Target, a DUF427 domain-containing protein from Devosia: MQPHSKTSDFTIAPVEGRVHIVVDDAQIIDSRRALRLERPGAPARIYVPMEDIRSDLLLATDERRQTELGEVHLYTVRTATATVENAAEYVSEPAPGVETLRDHVHFLDDKARCEISPV

Starting antibody Fv: VH: EVQLVESGAEVKKPGASVKVSCKASGYTFDEHNIHWVRQAPGQRLEWMGWILHFPELTKYSQKFQDRVTITRDTSASTAYMELSSLRSEDTAIYYCARQTIIVSRRRPGTYVSVLDYWGQGTLVTVSS VL: QSALTQPASVSGSPGQSITISCTGTSSDVEDFDDVSWFQQHPGKAPKLMLYDVSERPSGVSSRFSGSKSGNTASLTISGLQAEDEADYYCSSYLEGNRFVFGGGTKLTVL

Predicted structure:
Amino acid sequence: MQPHSKTSDFTIAPVEGRVHIVVDDAQIIDSRRALRLERPGAPARIYVPMEDIRSDLLLATDERRQTELGEVHLYTVRTATATVENAAEYVSEPAPGVETLRDHVHFLDDKARCEISPV
Amino acid sequence: EVQLVESGAEVKKPGASVKVSCKASGYTFDEHNIHWVRQAPGQRLEWMGWILHFPELTKYSQKFQDRVTITRDTSASTAYMELSSLRSEDTAIYYCARQTIIVSRRRPGTYVSVLDYWGQGTLVTVSS
Amino acid sequence: QSALTQPASVSGSPGQSITISCTGTSSDVEDFDDVSWFQQHPGKAPKLMLYDVSERPSGVSSRFSGSKSGNTASLTISGLQAEDEADYYCSSYLEGNRFVFGGGTKLTVL
Repeated sequence: MQPHSKTSDFTIAPVEGRVHIVVDDAQIIDSRRALRLERPGAPARIYVPMEDIRSDLLLATDERRQTELGEVHLYTVRTATATVENAAEYVSEPAPGVETLRDHVHFLDDKARCEISPV
Repeated sequence: EVQLVESGAEVKKPGASVKVSCKASGYTFDEHNIHWVRQAPGQRLEWMGWILHFPELTKYSQKFQDRVTITRDTSASTAYMELSSLRSEDTAIYYCARQTIIVSRRRPGTYVSVLDYWGQGTLVTVSS
Repeated sequence: QSALTQPASVSGSPGQSITISCTGTSSDVEDFDDVSWFQQHPGKAPKLMLYDVSERPSGVSSRFSGSKSGNTASLTISGLQAEDEADYYCSSYLEGNRFVFGGGTKLTVL
């Protein structure tokens, strides 16, 4: 993976370690291939490959948004005990300079807990 | 009742392609991955790849990634597997299988994945 | 992918119990916690018999049970019957929605 251009201020790098995403006290993702997106003035964001997610847990919605990272599709998380609407942003058409985020998912901080364990 | 019904047996010459279909019924097609697994005569089960329906994403085993294409038609609740550049060693029964997740009773707060329903299998014979 | 090892064959008499082992031997098989077992009669598709090491799907006889110790899972069939004669495969889930299969064990009922 190449570093992002400094002119856009985005930096993308692999997360070292395992990333767990927890929704409603259930671990829905365990990934060693997550990416960290950083830019000045904003909290870091964690992106997990869509292929690392158990497919039955994510439901596509009709909501698409154009963002500075490109087009994202919103997904609802359905666990055994809860439905958390619009909990995740899937990067379908990344903007120039952030192509490595294609097919990755960011879980919104107010709807999921992201835990990183060192290797 | 969940069913996966595959297309009929095929006879092909080396170098040709084959496309096997897998029509699903009895569940919400869009909510489950479909996997393709093959079994050559007298051989073990061999995982080939899967398709996620929304978004449409595929993952292939390294052995097949240059020759296999898995697709789906959501309006027909049907998945497809196409294998190109066929060789005699591709003679096998090709199965589709549905992935389901289940809450683990052994490990609270976690999920397990299963291939719970399988198609009847499609025999593809490659002979010169 | 030689991630899962099974004996090539086992045999037993009607009414007895038999056990088939499945050992994870690859670094790709993490913790060996998501194990399934399949029964395959000749000319038929595999049928899921156990998942999550020991859980039976609806409609599977309680004669089929499962366990694990470390990186070895076991399928036990009690009260062996003629229709149990089949091939048995273990499988393990791998990250990225992938599955690996053992080489299979032929069960003969004598």

The site centres on target residues M50 to L57, where hydrophobic side chains flank a polar stretch that includes E51, R54, S55 and D56. Heavy-chain CDR-H2 covers target M50, CDR-H3 and the light chain meet around target R54, and acidic antibody residues pair with target R32 and R78. Numbering runs sequentially along each chain, not by an antibody scheme. All structures and outcomes here are computed predictions, with no binding measured.

## Variant 1

Q: Heavy-chain L52, in CDR-H2, rests against target M50 and S55. What does L52Q do?

A: Predicted affinity is far lower, and the antibody has no reliable placement on the target. A polar amide is probably a poor replacement for leucine against methionine.

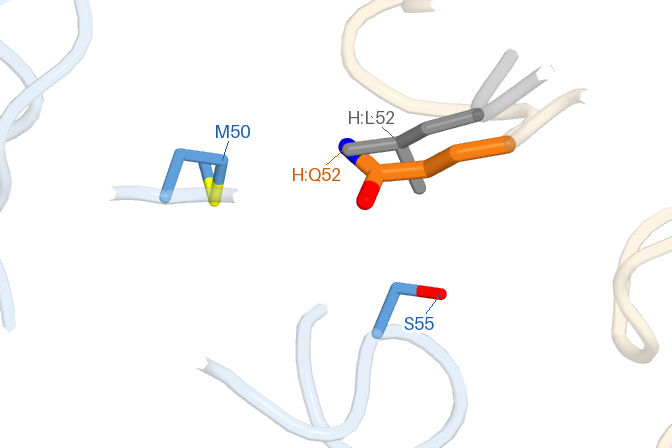
Heavy-chain L52Q beside target M50 and S55, with the old side chain gray, the new one orange and target residues blue. The close-ups each come from a single predicted structure, whose polar contacts are dashed; the text follows the consensus of the predictions, so the two can differ.

## Variant 2

Q: Heavy-chain Y111, in CDR-H3, touches target A26 and L57 and hydrogen-bonds with R54 and the A80 backbone. Light-chain D34, in CDR-L1, forms a salt bridge with target R54. How does heavy-chain Y111M/light-chain D34F fare?

A: The pair gives much lower predicted affinity and no dependable binding geometry. Losing either the tyrosine's ring and hydroxyl or the aspartate's charge could be responsible.

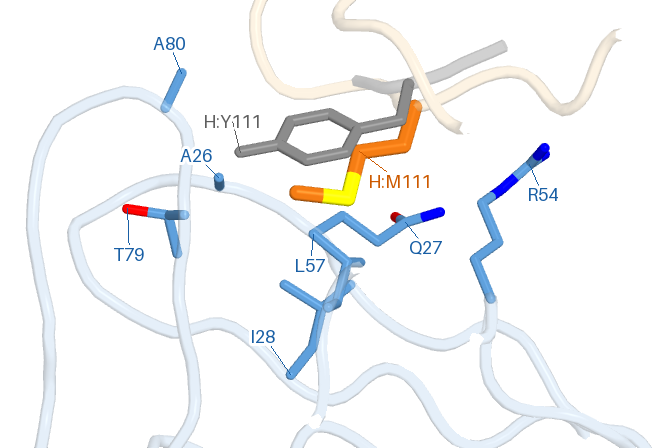
Heavy-chain Y111M, laid onto the earlier pose, with target A26, Q27, I28, R54, L57, T79 and A80.

## Variant 3

Q: Light-chain N97, in CDR-L3, hydrogen-bonds to the backbone of target E51 and I53. What follows from N97V?

A: Predicted affinity is sharply lower, and the complex becomes uncertain. Valine's side chain cannot form hydrogen bonds, so it probably leaves those backbone groups without a partner.

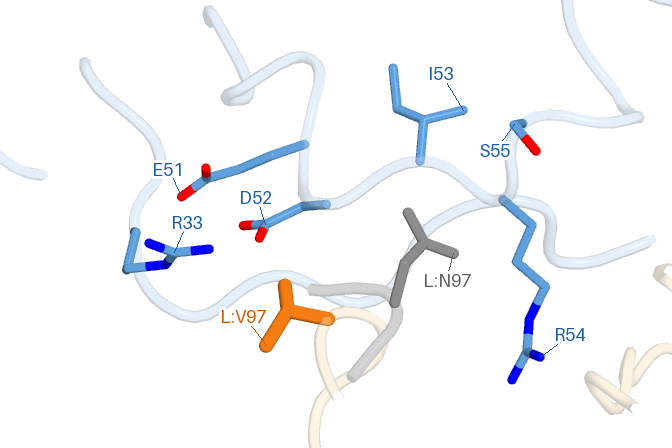
Light-chain N97V, laid onto the earlier pose, with target R33 and E51 to S55.

## Variant 4

Q: Heavy-chain P55, in CDR-H2, nestles against target M50, Y75 and Y90, while heavy-chain Y111 and light-chain N97 bond to the target backbone. What about heavy-chain P55L/Y111W/light-chain N97D?

A: The result is far lower predicted affinity, with no trustworthy pose. Leucine may loosen the loop, tryptophan lacks the hydroxyl, and aspartate loses the amide's hydrogen-bond donor, but their effects cannot be separated.

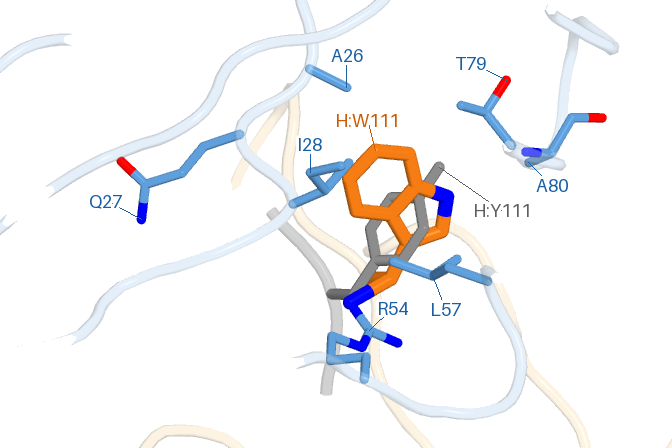
Heavy-chain Y111W with target A26, Q27, I28, R54, L57, T79 and A80.

## Variant 5

Q: Heavy-chain L57, in CDR-H2, contacts target M50 and D103. In CDR-H3, Q99 grazes target D56, and G109 pairs backbone to backbone with target Q27. What does heavy-chain L57T/Q99N/G109Y do?

A: Predicted affinity is much lower, and no clear docking emerges. Tyrosine might disturb a backbone shape that glycine allows, though either shortened side chain could also contribute.

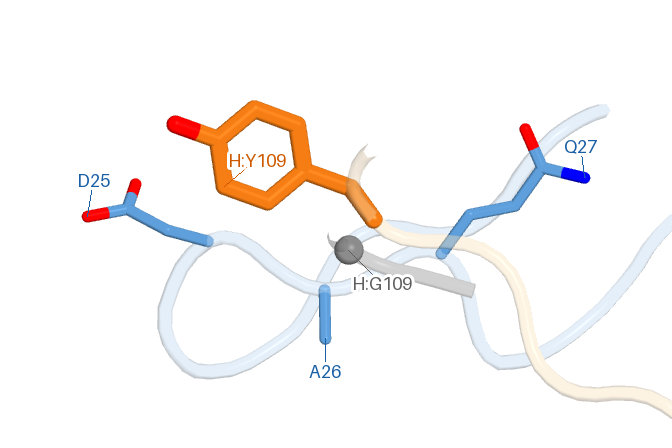
Heavy-chain G109Y with target D25, A26 and Q27.

## Variant 6

Q: Light-chain N97 still bonds to the backbone of target E51 and I53. How does N97W compare?

A: It too has far lower predicted affinity and no reliable pose. Tryptophan can donate a hydrogen bond, but its bulky ring probably cannot reproduce the small amide's geometry. The starting antibody remains the working design.

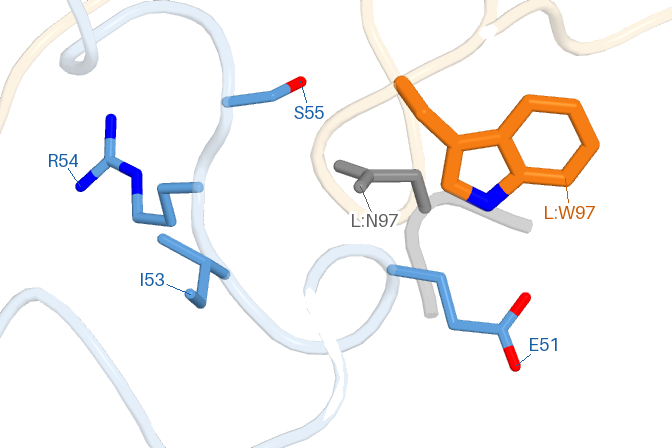
Light-chain N97W with target E51, I53, R54 and S55.

## Variant 7

Q: Heavy-chain I101, in CDR-H3, lies against target R54 and D56, and its backbone hydrogen-bonds to D56. What happens with I101V?

A: Predicted affinity is higher, and this becomes the working design. Valine keeps those contacts and adds target L57, while heavy-chain Y111 loses its packing against target A26. Being one carbon smaller may let this branched side chain settle more snugly.

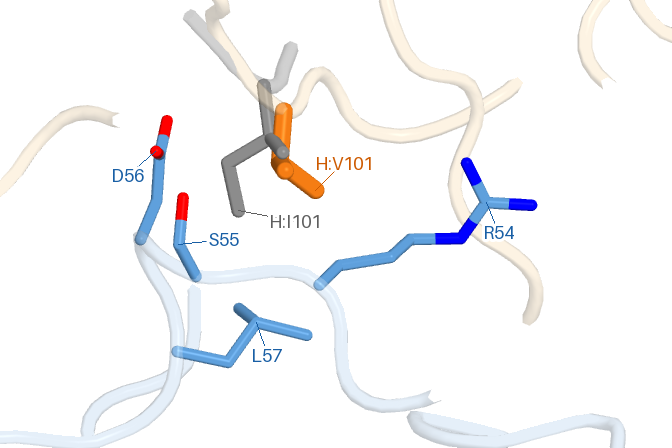
Heavy-chain I101V with target R54, S55, D56 and L57.

## Variant 8

Q: Heavy-chain K59, in CDR-H2, forms a salt bridge with target E51 near the like-charged R33. In CDR-H3, V101 contacts target R54, D56 and L57, and V112 brushes target R54. What does heavy-chain K59P/V101I/V112F bring?

A: Much lower predicted affinity follows, with no convincing placement. Restoring isoleucine undoes the previous gain, but the starting antibody docks with it. The lost pose therefore more likely reflects proline removing the salt bridge and constraining the backbone, or phenylalanine crowding its neighbours.

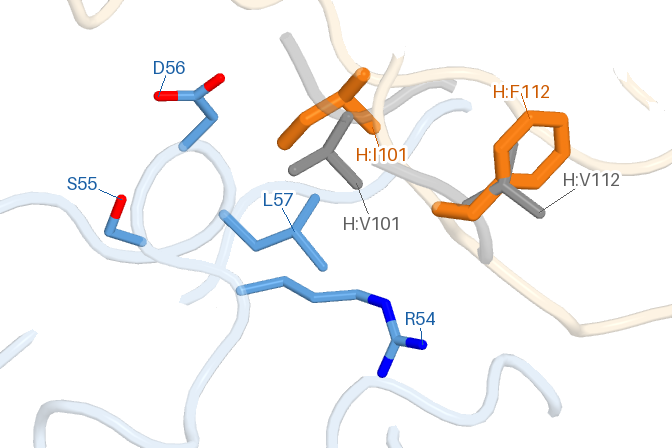
Heavy-chain V101I/V112F with target R54, S55, D56 and L57.

## Variant 9

Q: Heavy-chain E56, in CDR-H2, has no consistent contact with the target. What is the effect of E56D?

A: Predicted affinity is lower. Aspartate makes no lasting contact either, although heavy-chain F54 now touches target A60. The contacts do not explain the loss.

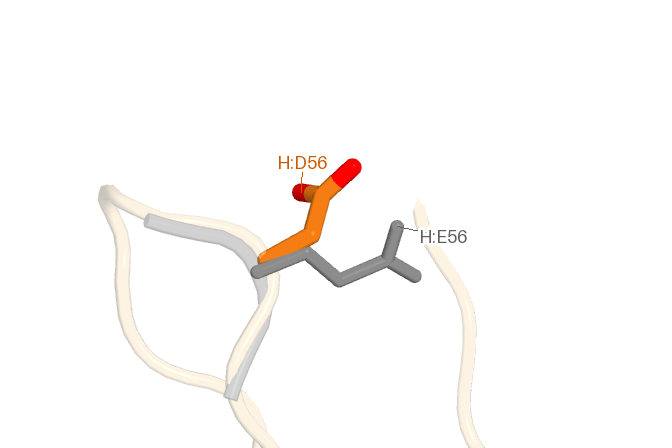
Heavy-chain E56D, with no target residue close enough to draw.

## Variant 10

Q: Heavy-chain F54, in CDR-H2, hydrogen-bonds through its backbone to target Y75. Neither heavy-chain I102 in CDR-H3 nor light-chain V29 in CDR-L1 steadily engages the target. How does heavy-chain F54L/I102L/light-chain V29I fare?

A: With higher predicted affinity, all three substitutions join the working design. Heavy-chain L54 keeps the backbone bond, which needs no aromatic ring, and the other two still lack steady contacts. Subtle loop reshaping is possible, but the contacts reveal no cause.

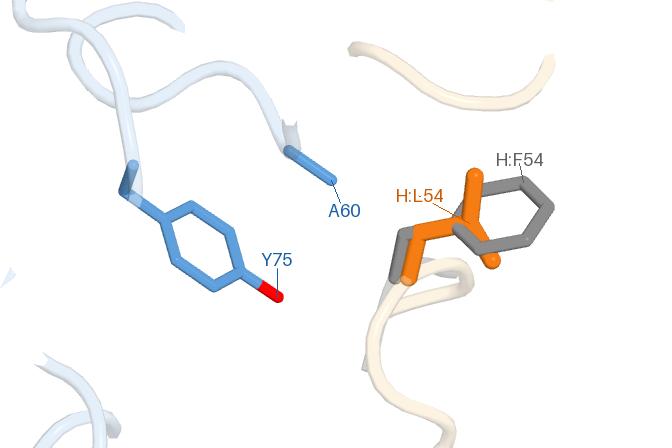
Heavy-chain F54L with target A60 and Y75.

## Variant 11

Q: Heavy-chain L57 touches target M50 and D103. Light-chain E30, in CDR-L1, forms a salt bridge with target R32, and light-chain Y93, in CDR-L3, leans on target R54. What about heavy-chain L57Q/light-chain E30L/Y93F?

A: Predicted affinity comes out lower. The glutamine hydrogen-bonds to target D103 but leaves M50, the leucine meets R32 without a charge, and the phenylalanine stays against R54. Light-chain S27 gains a backbone bond to target R32, while heavy-chain E31 and Y111 lose packing against target L59 and I28, respectively. The lost packing and salt bridge plausibly outweigh the new bonds.

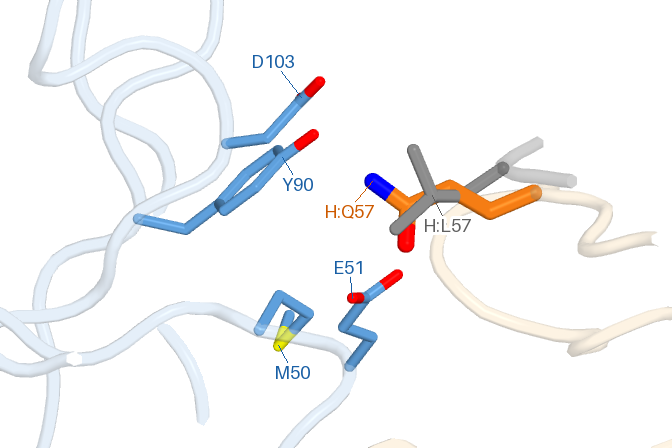
Heavy-chain L57Q with target M50, E51, Y90 and D103.

## Variant 12

Q: Heavy-chain H32, in CDR-H1, hydrogen-bonds to target D56, and heavy-chain K59 pairs with target E51. Light-chain D31, in CDR-L1, pairs with target R18 near the like-charged D30. What does heavy-chain H32N/K59E/light-chain D31Q do?

A: Predicted affinity is far lower. The asparagine preserves the bond to target D56, but the glutamate only skims R33 and E51, and the glutamine gives up salt bridges to both R18 and R32. Lost charge pairing is the likely cause, though neither chain's share is isolated.

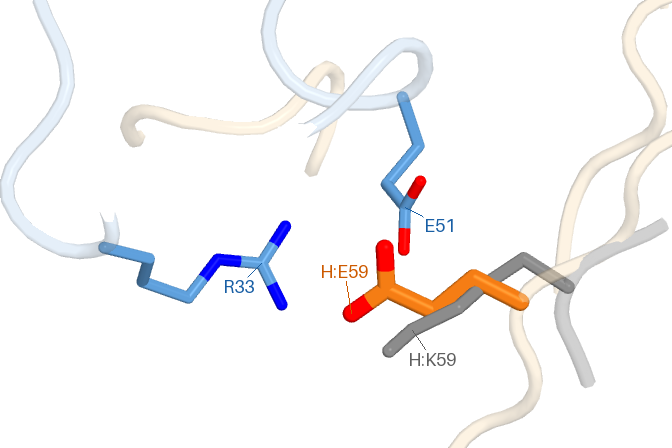
Heavy-chain K59E with target R33 and E51.

## Variant 13

Q: Heavy-chain D30, in CDR-H1, has no regular target partner, while light-chain D34 forms a salt bridge with target R54. What comes of heavy-chain D30T/light-chain D34E?

A: The pair has higher predicted affinity and enters the working design. Glutamate keeps the salt bridge, threonine makes no steady contact, and heavy-chain L57 loses touch with target D103. The longer acid may reach the arginine more comfortably, but removing the heavy-chain charge could also matter.

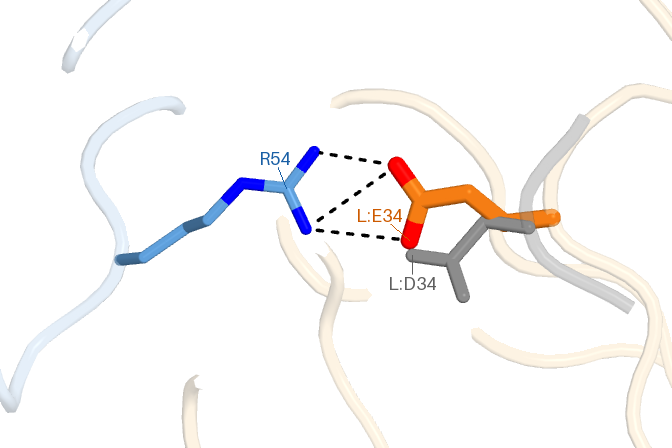
Light-chain D34E with target R54.

## Variant 14

Q: Heavy-chain E31, in CDR-H1, touches target L59 and forms a salt bridge with R78. Heavy-chain S113, in CDR-H3, hydrogen-bonds to target R54, and light-chain E30 now scarcely reaches target R32. How does heavy-chain E31Q/S113Y/light-chain E30D compare?

A: Predicted affinity is much lower. The glutamine stays on target L59 but offers R78 only a hydrogen bond. The tyrosine lies against target R54 and bonds to the backbone from I53 to S55, and the aspartate pairs with R32. Meanwhile, heavy-chain N33 loses its backbone bond to target S55, and light-chain D31 loses its salt bridges to target R18 and R32. The new contacts seem to come at the expense of more valuable ones.

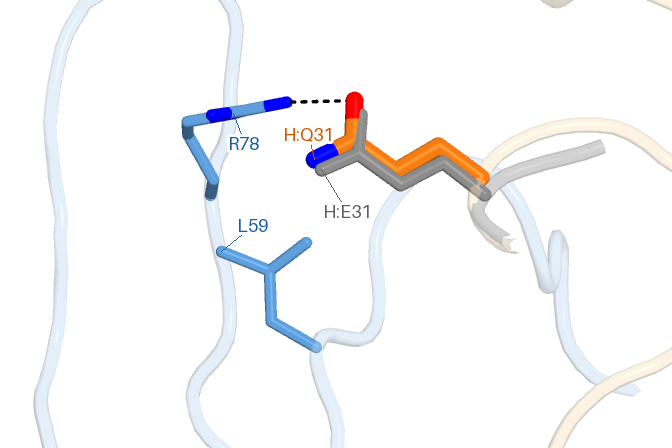
Heavy-chain E31Q with target L59 and R78.

## What the target wants

The best design is variant 13, with far higher predicted affinity than the start. It carries heavy-chain D30T/F54L/I101V/I102L and light-chain V29I/D34E.

Final sequence: VH: EVQLVESGAEVKKPGASVKVSCKASGYTFTEHNIHWVRQAPGQRLEWMGWILHLPELTKYSQKFQDRVTITRDTSASTAYMELSSLRSEDTAIYYCARQTVLVSRRRPGTYVSVLDYWGQGTLVTVSS VL: QSALTQPASVSGSPGQSITISCTGTSSDIEDFDEVSWFQQHPGKAPKLMLYDVSERPSGVSSRFSGSKSGNTASLTISGLQAEDEADYYCSSYLEGNRFVFGGGTKLTVL

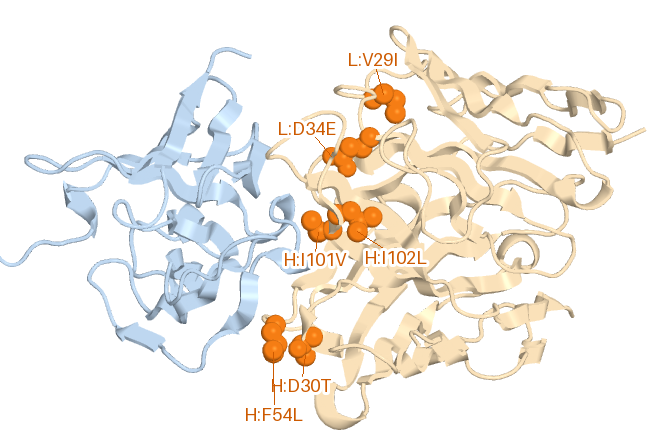
The final complex, with the target pale blue, the antibody pale orange and side chains that differ from the start as orange spheres.

The predictions favor hydrophobic cover for target M50 from heavy-chain L52, P55 and L57, and a compact valine at heavy-chain 101 against target R54, D56 and L57. That valine is the only gain traced to a single substitution. They also favor a small amide at light-chain 97 to meet the target backbone, and the best design keeps heavy-chain G109 and Y111 for their backbone bonds to target Q27 and A80.

Around this core, they favor complementary charges: heavy-chain K59 for target E51, heavy-chain E31 for target R78, light-chain D31 for target R18 and R32, and an acid at light-chain 34 for target R54, although this evidence comes from combined substitutions. They argue against polar replacements over target M50, hydrophobic ones at light-chain 97, and giving up established salt bridges for extra contacts.